A phenylalanine on a short helix was the landmark of this site, with several side chains of the starting nanobody gathered around it. The target was UDP-3-O-(3-hydroxymyristoyl)glucosamine N-acyltransferase from a Bacteroidales bacterium, possibly just one domain of it. All structures here were models, and every binding outcome was predicted from them rather than measured.

Target sequence: MEFTAPQIADFIQGTIVGDPSVKVKSFSKIEEGQPGTLSFLSNPKYNQYIYDCNASVILVNKDFEPEKEVKGTLIKVENAY

Starting nanobody: EVQLVESGGGLVQAGGSLRLSCAASGSISIILSQRWYRQAPGKQRELVASIYLNGSTDYVDSVKGRFTISRDNAENTLYLQMNSLKPEDTAVYYCWDLRVDGTITYYWGQGTQVTVSS

Structure prediction before any mutation:
Amino acid sequence: MEFTAPQIADFIQGTIVGDPSVKVKSFSKIEEGQPGTLSFLSNPKYNQYIYDCNASVILVNKDFEPEKEVKGTLIKVENAY
Amino acid sequence: EVQLVESGGGLVQAGGSLRLSCAASGSISIILSQRWYRQAPGKQRELVASIYLNGSTDYVDSVKGRFTISRDNAENTLYLQMNSLKPEDTAVYYCWDLRVDGTITYYWGQGTQVTVSS
Repeated sequence: MEFTAPQIADFIQGTIVGDPSVKVKSFSKIEEGQPGTLSFLSNPKYNQYIYDCNASVILVNKDFEPEKEVKGTLIKVENAY
Repeated sequence: EVQLVESGGGLVQAGGSLRLSCAASGSISIILSQRWYRQAPGKQRELVASIYLNGSTDYVDSVKGRFTISRDNAENTLYLQMNSLKPEDTAVYYCWDLRVDGTITYYWGQGTQVTVSS
């Protein structure tokens, strides 16, 4: 199945930052992100991978603040921890 | 692939309680969102309760304070605790998961009947 960023955000109560028109249908690890995929960034030790990640949508903790430009669209979700 | 199987439905008198379970089996997957829906005779399927990735919950107004959605990730099971049941709660109850199991996909359970007699 293919989902738009707004559809994903609605299902998970996330907030979109970036281009809302992007679509995803599969998952990729943050270190191997590819266009058309969804990636997660929840562990701060992996924060540096987000800047080279080509995933179209990246789920991040609500308080994540990028230090550089990010390629994909972010969906901020409140941390489940 | 994931299979969802509901249980715990049945016949109960008004004011009573039931606990519905939705057991997931199949491939290991990441859960993005989970919901309970219900469909009463002659009515459209309606959202009852949601539990989100961050563990927060939401409910339709008619069940707030009476129903509680929860999950046990170790048991791969979603729950709906239904208290203070009313005849208008009579419906087939369905679980629904949005998951990542190679692709992003949602799944429906088969449904379990809940009948509340007056």

Numbering runs sequentially along each chain, with no antibody scheme. The landmark was target F11. Every mutation was made in the binder, and "the parent sequence" means the best design up to that point.

## Mutant 1: L53T

For L53T, predicted affinity stayed about level with the parent sequence. In CDR2, L53 had only grazed target A80, whereas threonine hydrogen-bonded to the backbone of target N79 and rested against Y81. Binder G102 also gained a backbone hydrogen bond with target F27, but binder Y52 lost touch with F11. The changes may have cancelled out, and L53 was kept.

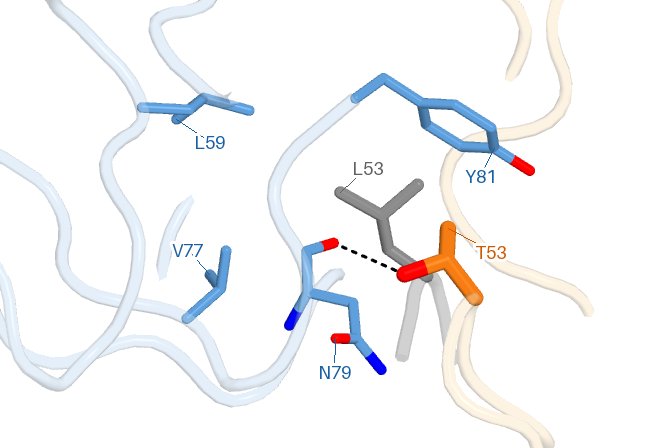
L53T near target L59, V77, N79 and Y81, with the old side chain gray, the new one orange and target residues blue. In every panel, a dashed line is a polar contact in that particular model; a bond that most other predictions lack is treated as absent in the text.

## Mutant 2: V100M

With V100M, the complex was predicted to be less stable. V100 in CDR3 had sat against target F27, and the methionine mutant could not be placed with confidence. A compact, branched side chain may have suited that ring better than a long, flexible one. Valine stayed.

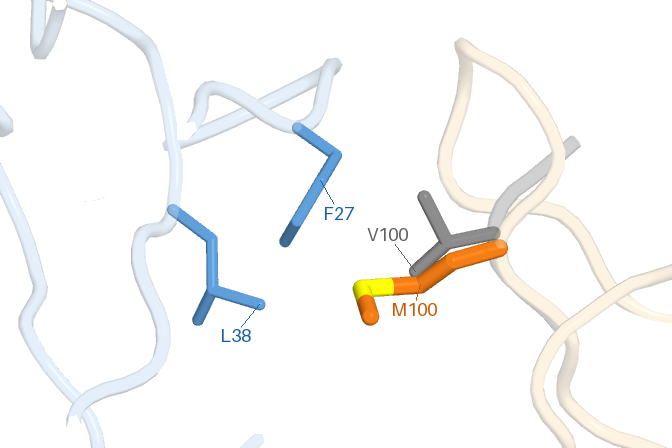
V100M beside target F27 and L38.

## Mutant 3: Y106L

Y106L came out at roughly equal predicted affinity and was not adopted. The CDR3 tyrosine had covered target M1 and F3. Leucine reached only M1, while binder L53 picked up target I12. Apparently a nonpolar side chain could stand in here without a ring or hydroxyl.

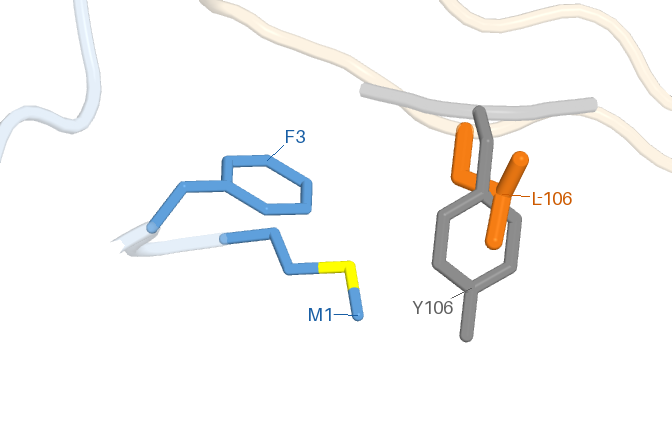
Y106L beside target M1 and F3.

## Mutant 4: L32T and L98R

All told, the L32T/L98R mutant was predicted to bind far more weakly and was dropped. L32 in CDR1 had leaned on target F40, and L98 in CDR3 on F3 and F11. No reliable pose emerged. Both mutations put polar groups where leucine had met aromatic rings, so either could have been responsible.

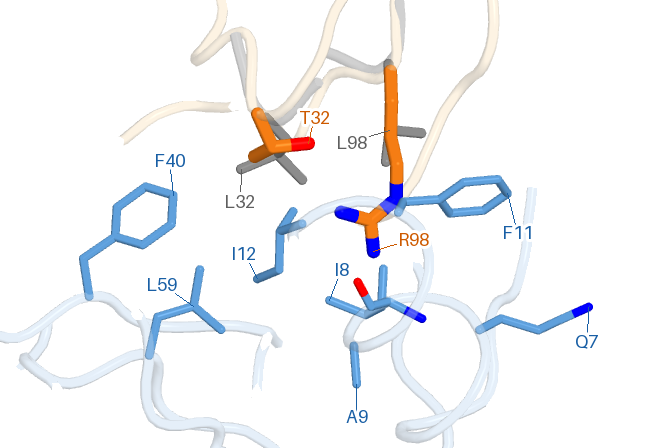
L32T and L98R laid onto the parent pose, with target residues including I8, F11, I12 and F40.

## Mutant 5: R35F

R35F was expected to make binding much weaker, so arginine stayed. R35, at the end of CDR1, had lain against target F11, and the mutant's placement was uncertain. Arginine can lay its flat, charged tip against an aromatic face, and a rigid phenyl ring may have lacked the reach or chemistry to replace it.

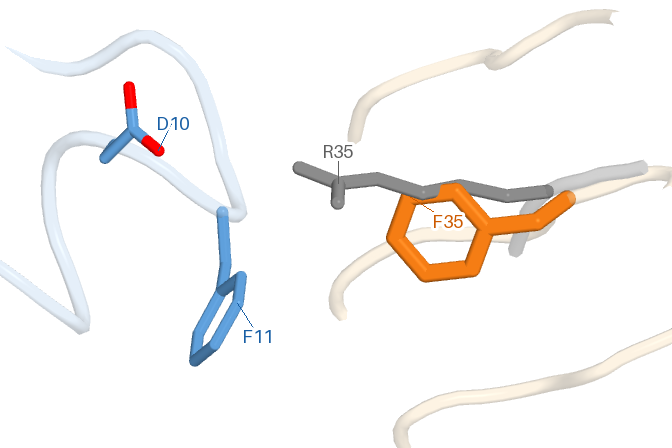
R35F beside target D10 and F11.

## Mutant 6: G102S

The calculations indicated that G102S was about neutral toward complex formation. The CDR3 glycine had brushed target S26 and F27, and serine brushed only S26. This peripheral position seemed to tolerate a small side chain without profiting from it. The parent sequence was unchanged.

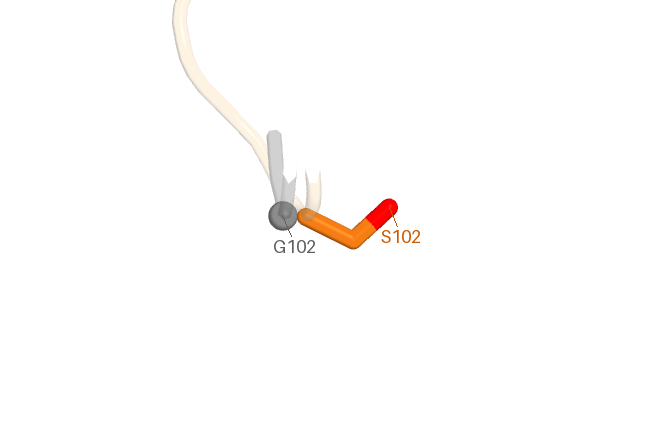
A close-up of G102S, with no target residue near enough to be drawn.

## Mutant 7: L32G

For L32G, predicted affinity fell sharply, and the mutant was discarded. Glycine removed the side chain that had met target F40, and no dependable complex was modeled. Lost hydrophobic contact and a looser CDR1 were both plausible causes. This also suggested that the position 32 change alone could have accounted for the L32T/L98R result, though it did not clear L98R.

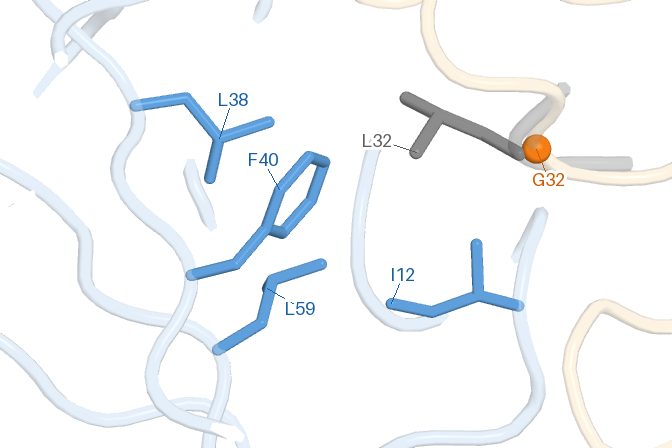
L32G laid onto the parent pose, near target I12, L38, F40 and L59.

## Mutant 8: L32F and V100P

With L32F and V100P together, the complex was predicted to be far less stable. The original residues had touched target F40 and F27, respectively, and the mutant had no trustworthy pose. Phenylalanine added bulk while proline constrained the CDR3 backbone, but their effects could not be separated. Neither was kept.

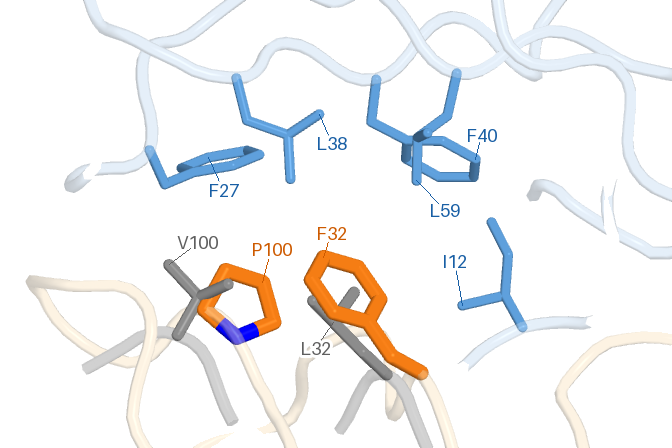
L32F and V100P among target I12, F27, L38, F40 and L59.

## Mutant 9: L32Y

L32Y gave a large predicted loss of affinity and was rejected. With tyrosine replacing the leucine against target F40, the binder's position was again unresolved. Since smaller and larger replacements had all fared badly, some in double mutants, the likeliest reading was that this spot needed leucine's size and shape as well as its hydrophobicity.

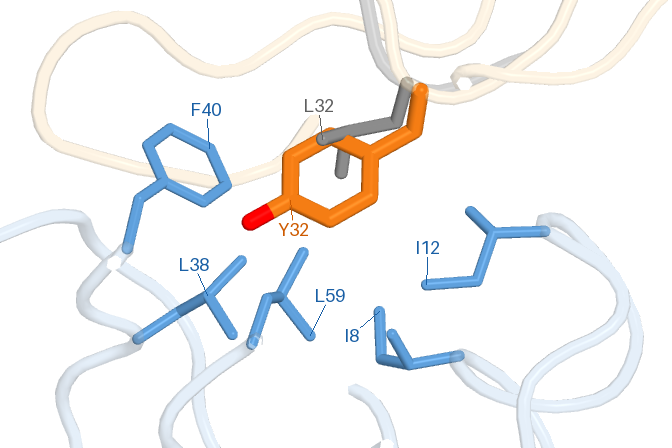
L32Y laid onto the parent pose, near target I8, I12, L38, F40 and L59.

## Mutant 10: I104W

Overall, I104W was predicted to bind much more weakly, so isoleucine remained. I104 in CDR3 had nestled among target F3, V24, K25, S26 and L38, with a backbone-to-backbone hydrogen bond to K25. The mutant yielded no convincing pose. An indole was probably too large for this niche, and making room could have disrupted the backbone pairing too.

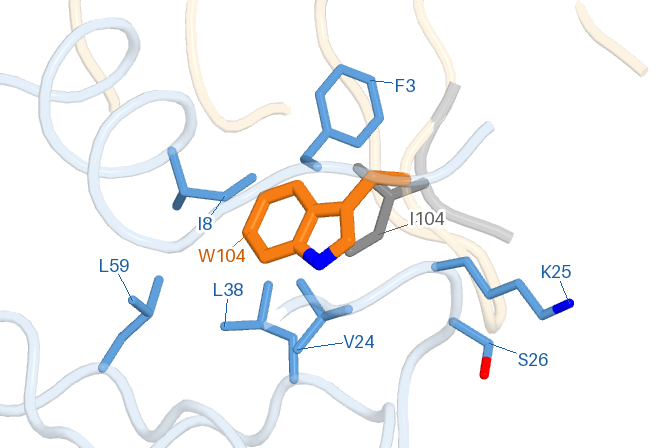
I104W laid onto the parent pose, with target residues including F3, V24, K25, S26 and L38.

## Mutant 11: Y106H

There was reason to expect far weaker binding from Y106H, and it was set aside. Tyrosine had rested on target M1 and F3, but the histidine mutant could not be reliably positioned. Given that leucine had been tolerated, the problem was more likely histidine's polarity than its smaller size.

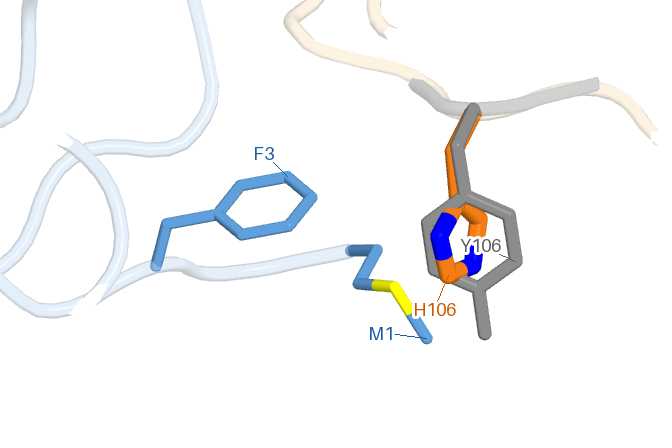
Y106H beside target M1 and F3.

## Mutant 12: T105D

The calculations indicated that T105D favored complex formation. T105 in CDR3 had simply rested against target M1, whereas aspartate hydrogen-bonded to its backbone. Binder I104 gained its own backbone hydrogen bond with M1, and binder I30 reached target Y81. A carboxylate is a good acceptor and may have helped pin the start of the target chain against CDR3. This mutant became the parent sequence.

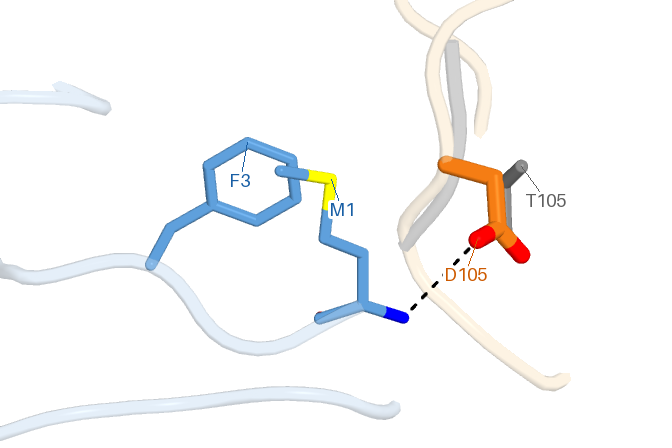
T105D beside target M1 and F3.

## Mutant 13: R35K and Y106P

For R35K with Y106P, predicted affinity dropped far below the new parent sequence, and neither was kept. Lysine still met target F11, while proline retained M1 but lost F3. Binder L32 and L53 gained target I12, and binder D58 lost a hydrogen bond to Q13. Lysine lacks arginine's flat tip, and proline offers less surface than tyrosine and restricts the backbone, so either might have hurt.

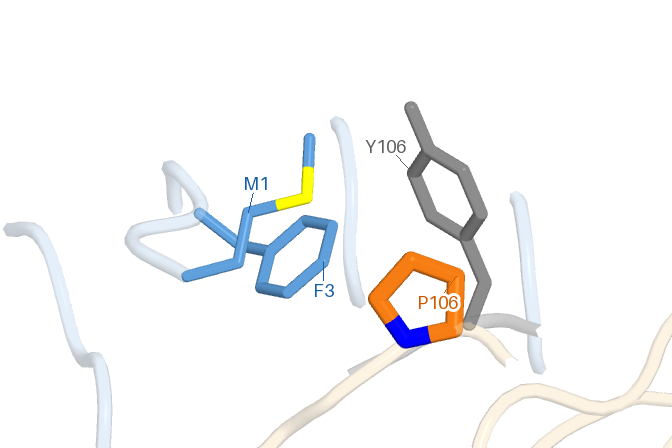
Y106P beside target M1 and F3.

## Mutant 14: V100M with D105 present

When the T105D parent acquired V100M, the complex was predicted to be much less stable. This time methionine was modeled against target F27, as valine had been, and against F40 too. In CDR2, S56 gained a hydrogen bond to target Q13, but D58 lost its own and L53 lost target A80. The extra length may have nudged the binder out of position, though the contacts did not explain so large a drop. Valine stayed again.

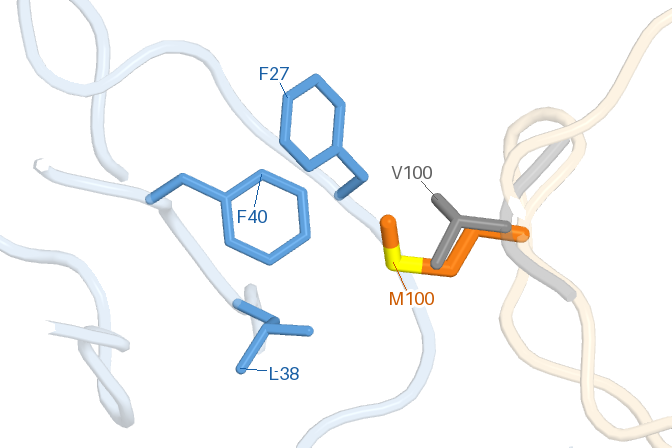
V100M beside target F27, L38 and F40.

## Mutant 15: I28T and S33N

I28T with S33N gave a predicted gain in affinity, and both entered the parent sequence. Position 28 in CDR1 had no consistent target contact before or after. N33 still lay against target F11 but lacked serine's hydrogen bond to its backbone. Binder L32 gained target I12, while binder I30, L53 and N54 lost their packing against target Y81, A80 and E78, respectively. These contacts did not account for the gain, and neither mutation could be credited alone.

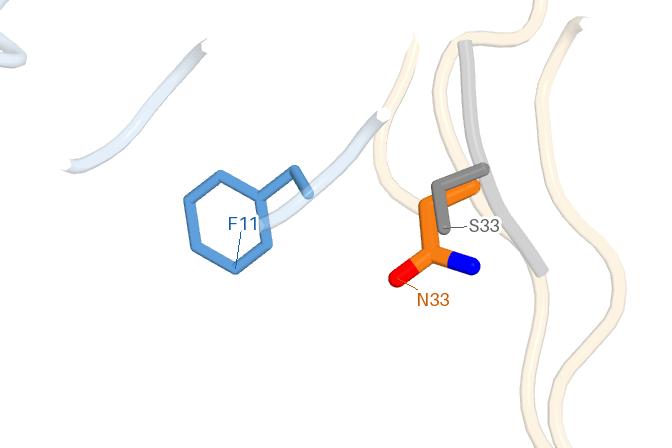
S33N beside target F11.

## Mutant 16: Y52E

All told, Y52E was predicted to bind far more weakly and was not carried forward. Y52 in CDR2 had spanned target F11, I12 and Q13, and glutamate kept only I12 and Q13. Binder N33 gained a hydrogen bond to the F11 backbone, while binder N54 lost one to the E78 backbone. Trading a broad ring for a negative charge beside these hydrophobic residues was the probable cost.

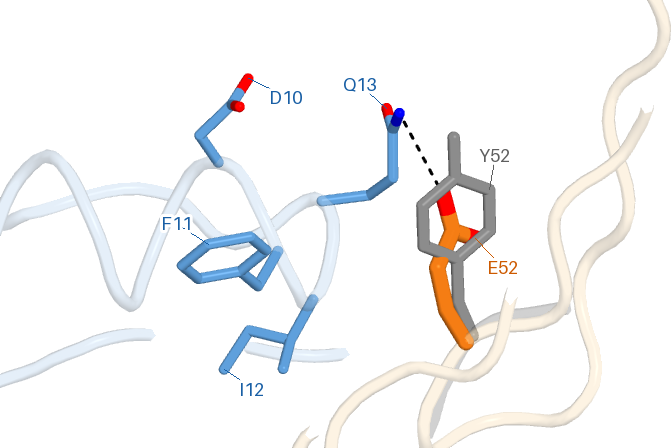
Y52E beside target D10, F11, I12 and Q13.

## Mutant 17: Y106W

Y106W was expected to strengthen binding and was kept. In this parent sequence, tyrosine touched only target M1, whereas tryptophan reached M1, F3 and F11. The larger ring system seemed to bridge the start of the target chain and the helix. That fitted the tolerance for leucine and the poor showing of histidine.

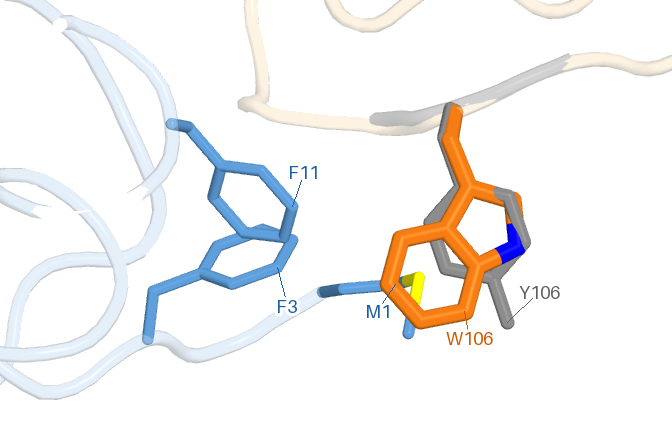
Y106W beside target M1, F3 and F11.

## What the predictions favored

The best design carried I28T, S33N, T105D and Y106W. It was predicted to bind far better than the starting nanobody, with a confidently modeled interface.

Final sequence: EVQLVESGGGLVQAGGSLRLSCAASGSTSIILNQRWYRQAPGKQRELVASIYLNGSTDYVDSVKGRFTISRDNAENTLYLQMNSLKPEDTAVYYCWDLRVDGTIDWYWGQGTQVTVSS

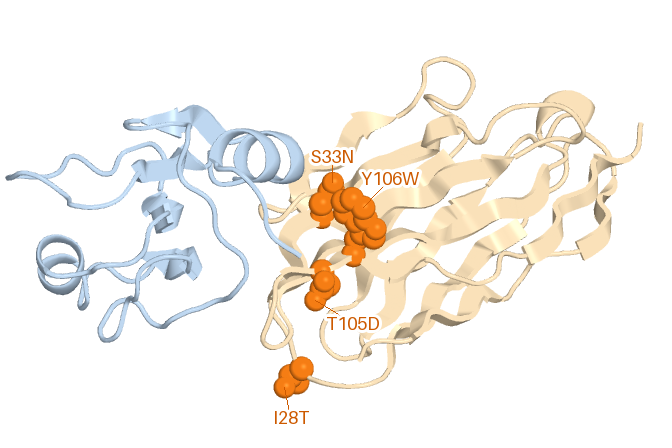
The final complex, with the target pale blue, the binder pale orange and side chains that differ from the start as orange spheres.

The predictions favored surrounding target F11 with broad or hydrophobic side chains. Binder R35, Y52, L98 and W106 all met it, as did N33 and the untested W96. Position 106 did best with a large, mostly nonpolar ring. Elsewhere, fit seemed to matter more than bulk, with leucine at 32 against target I12 and F40, valine at 100 against F27, and isoleucine at 104 in the niche by F3 and L38.

Polar contacts framed this core. Binder D105 accepted a hydrogen bond from the target M1 backbone, I104 paired with the M1 and K25 backbones, and CDR2 bonded to target Q13 and the E78 backbone. Binder positions 53 and 102 tolerated the small polar residues tried.

The predictions argued against enlarging 32, 100 or 104, stripping the side chain from 32, and placing phenylalanine at 35, glutamate at 52 or histidine at 106.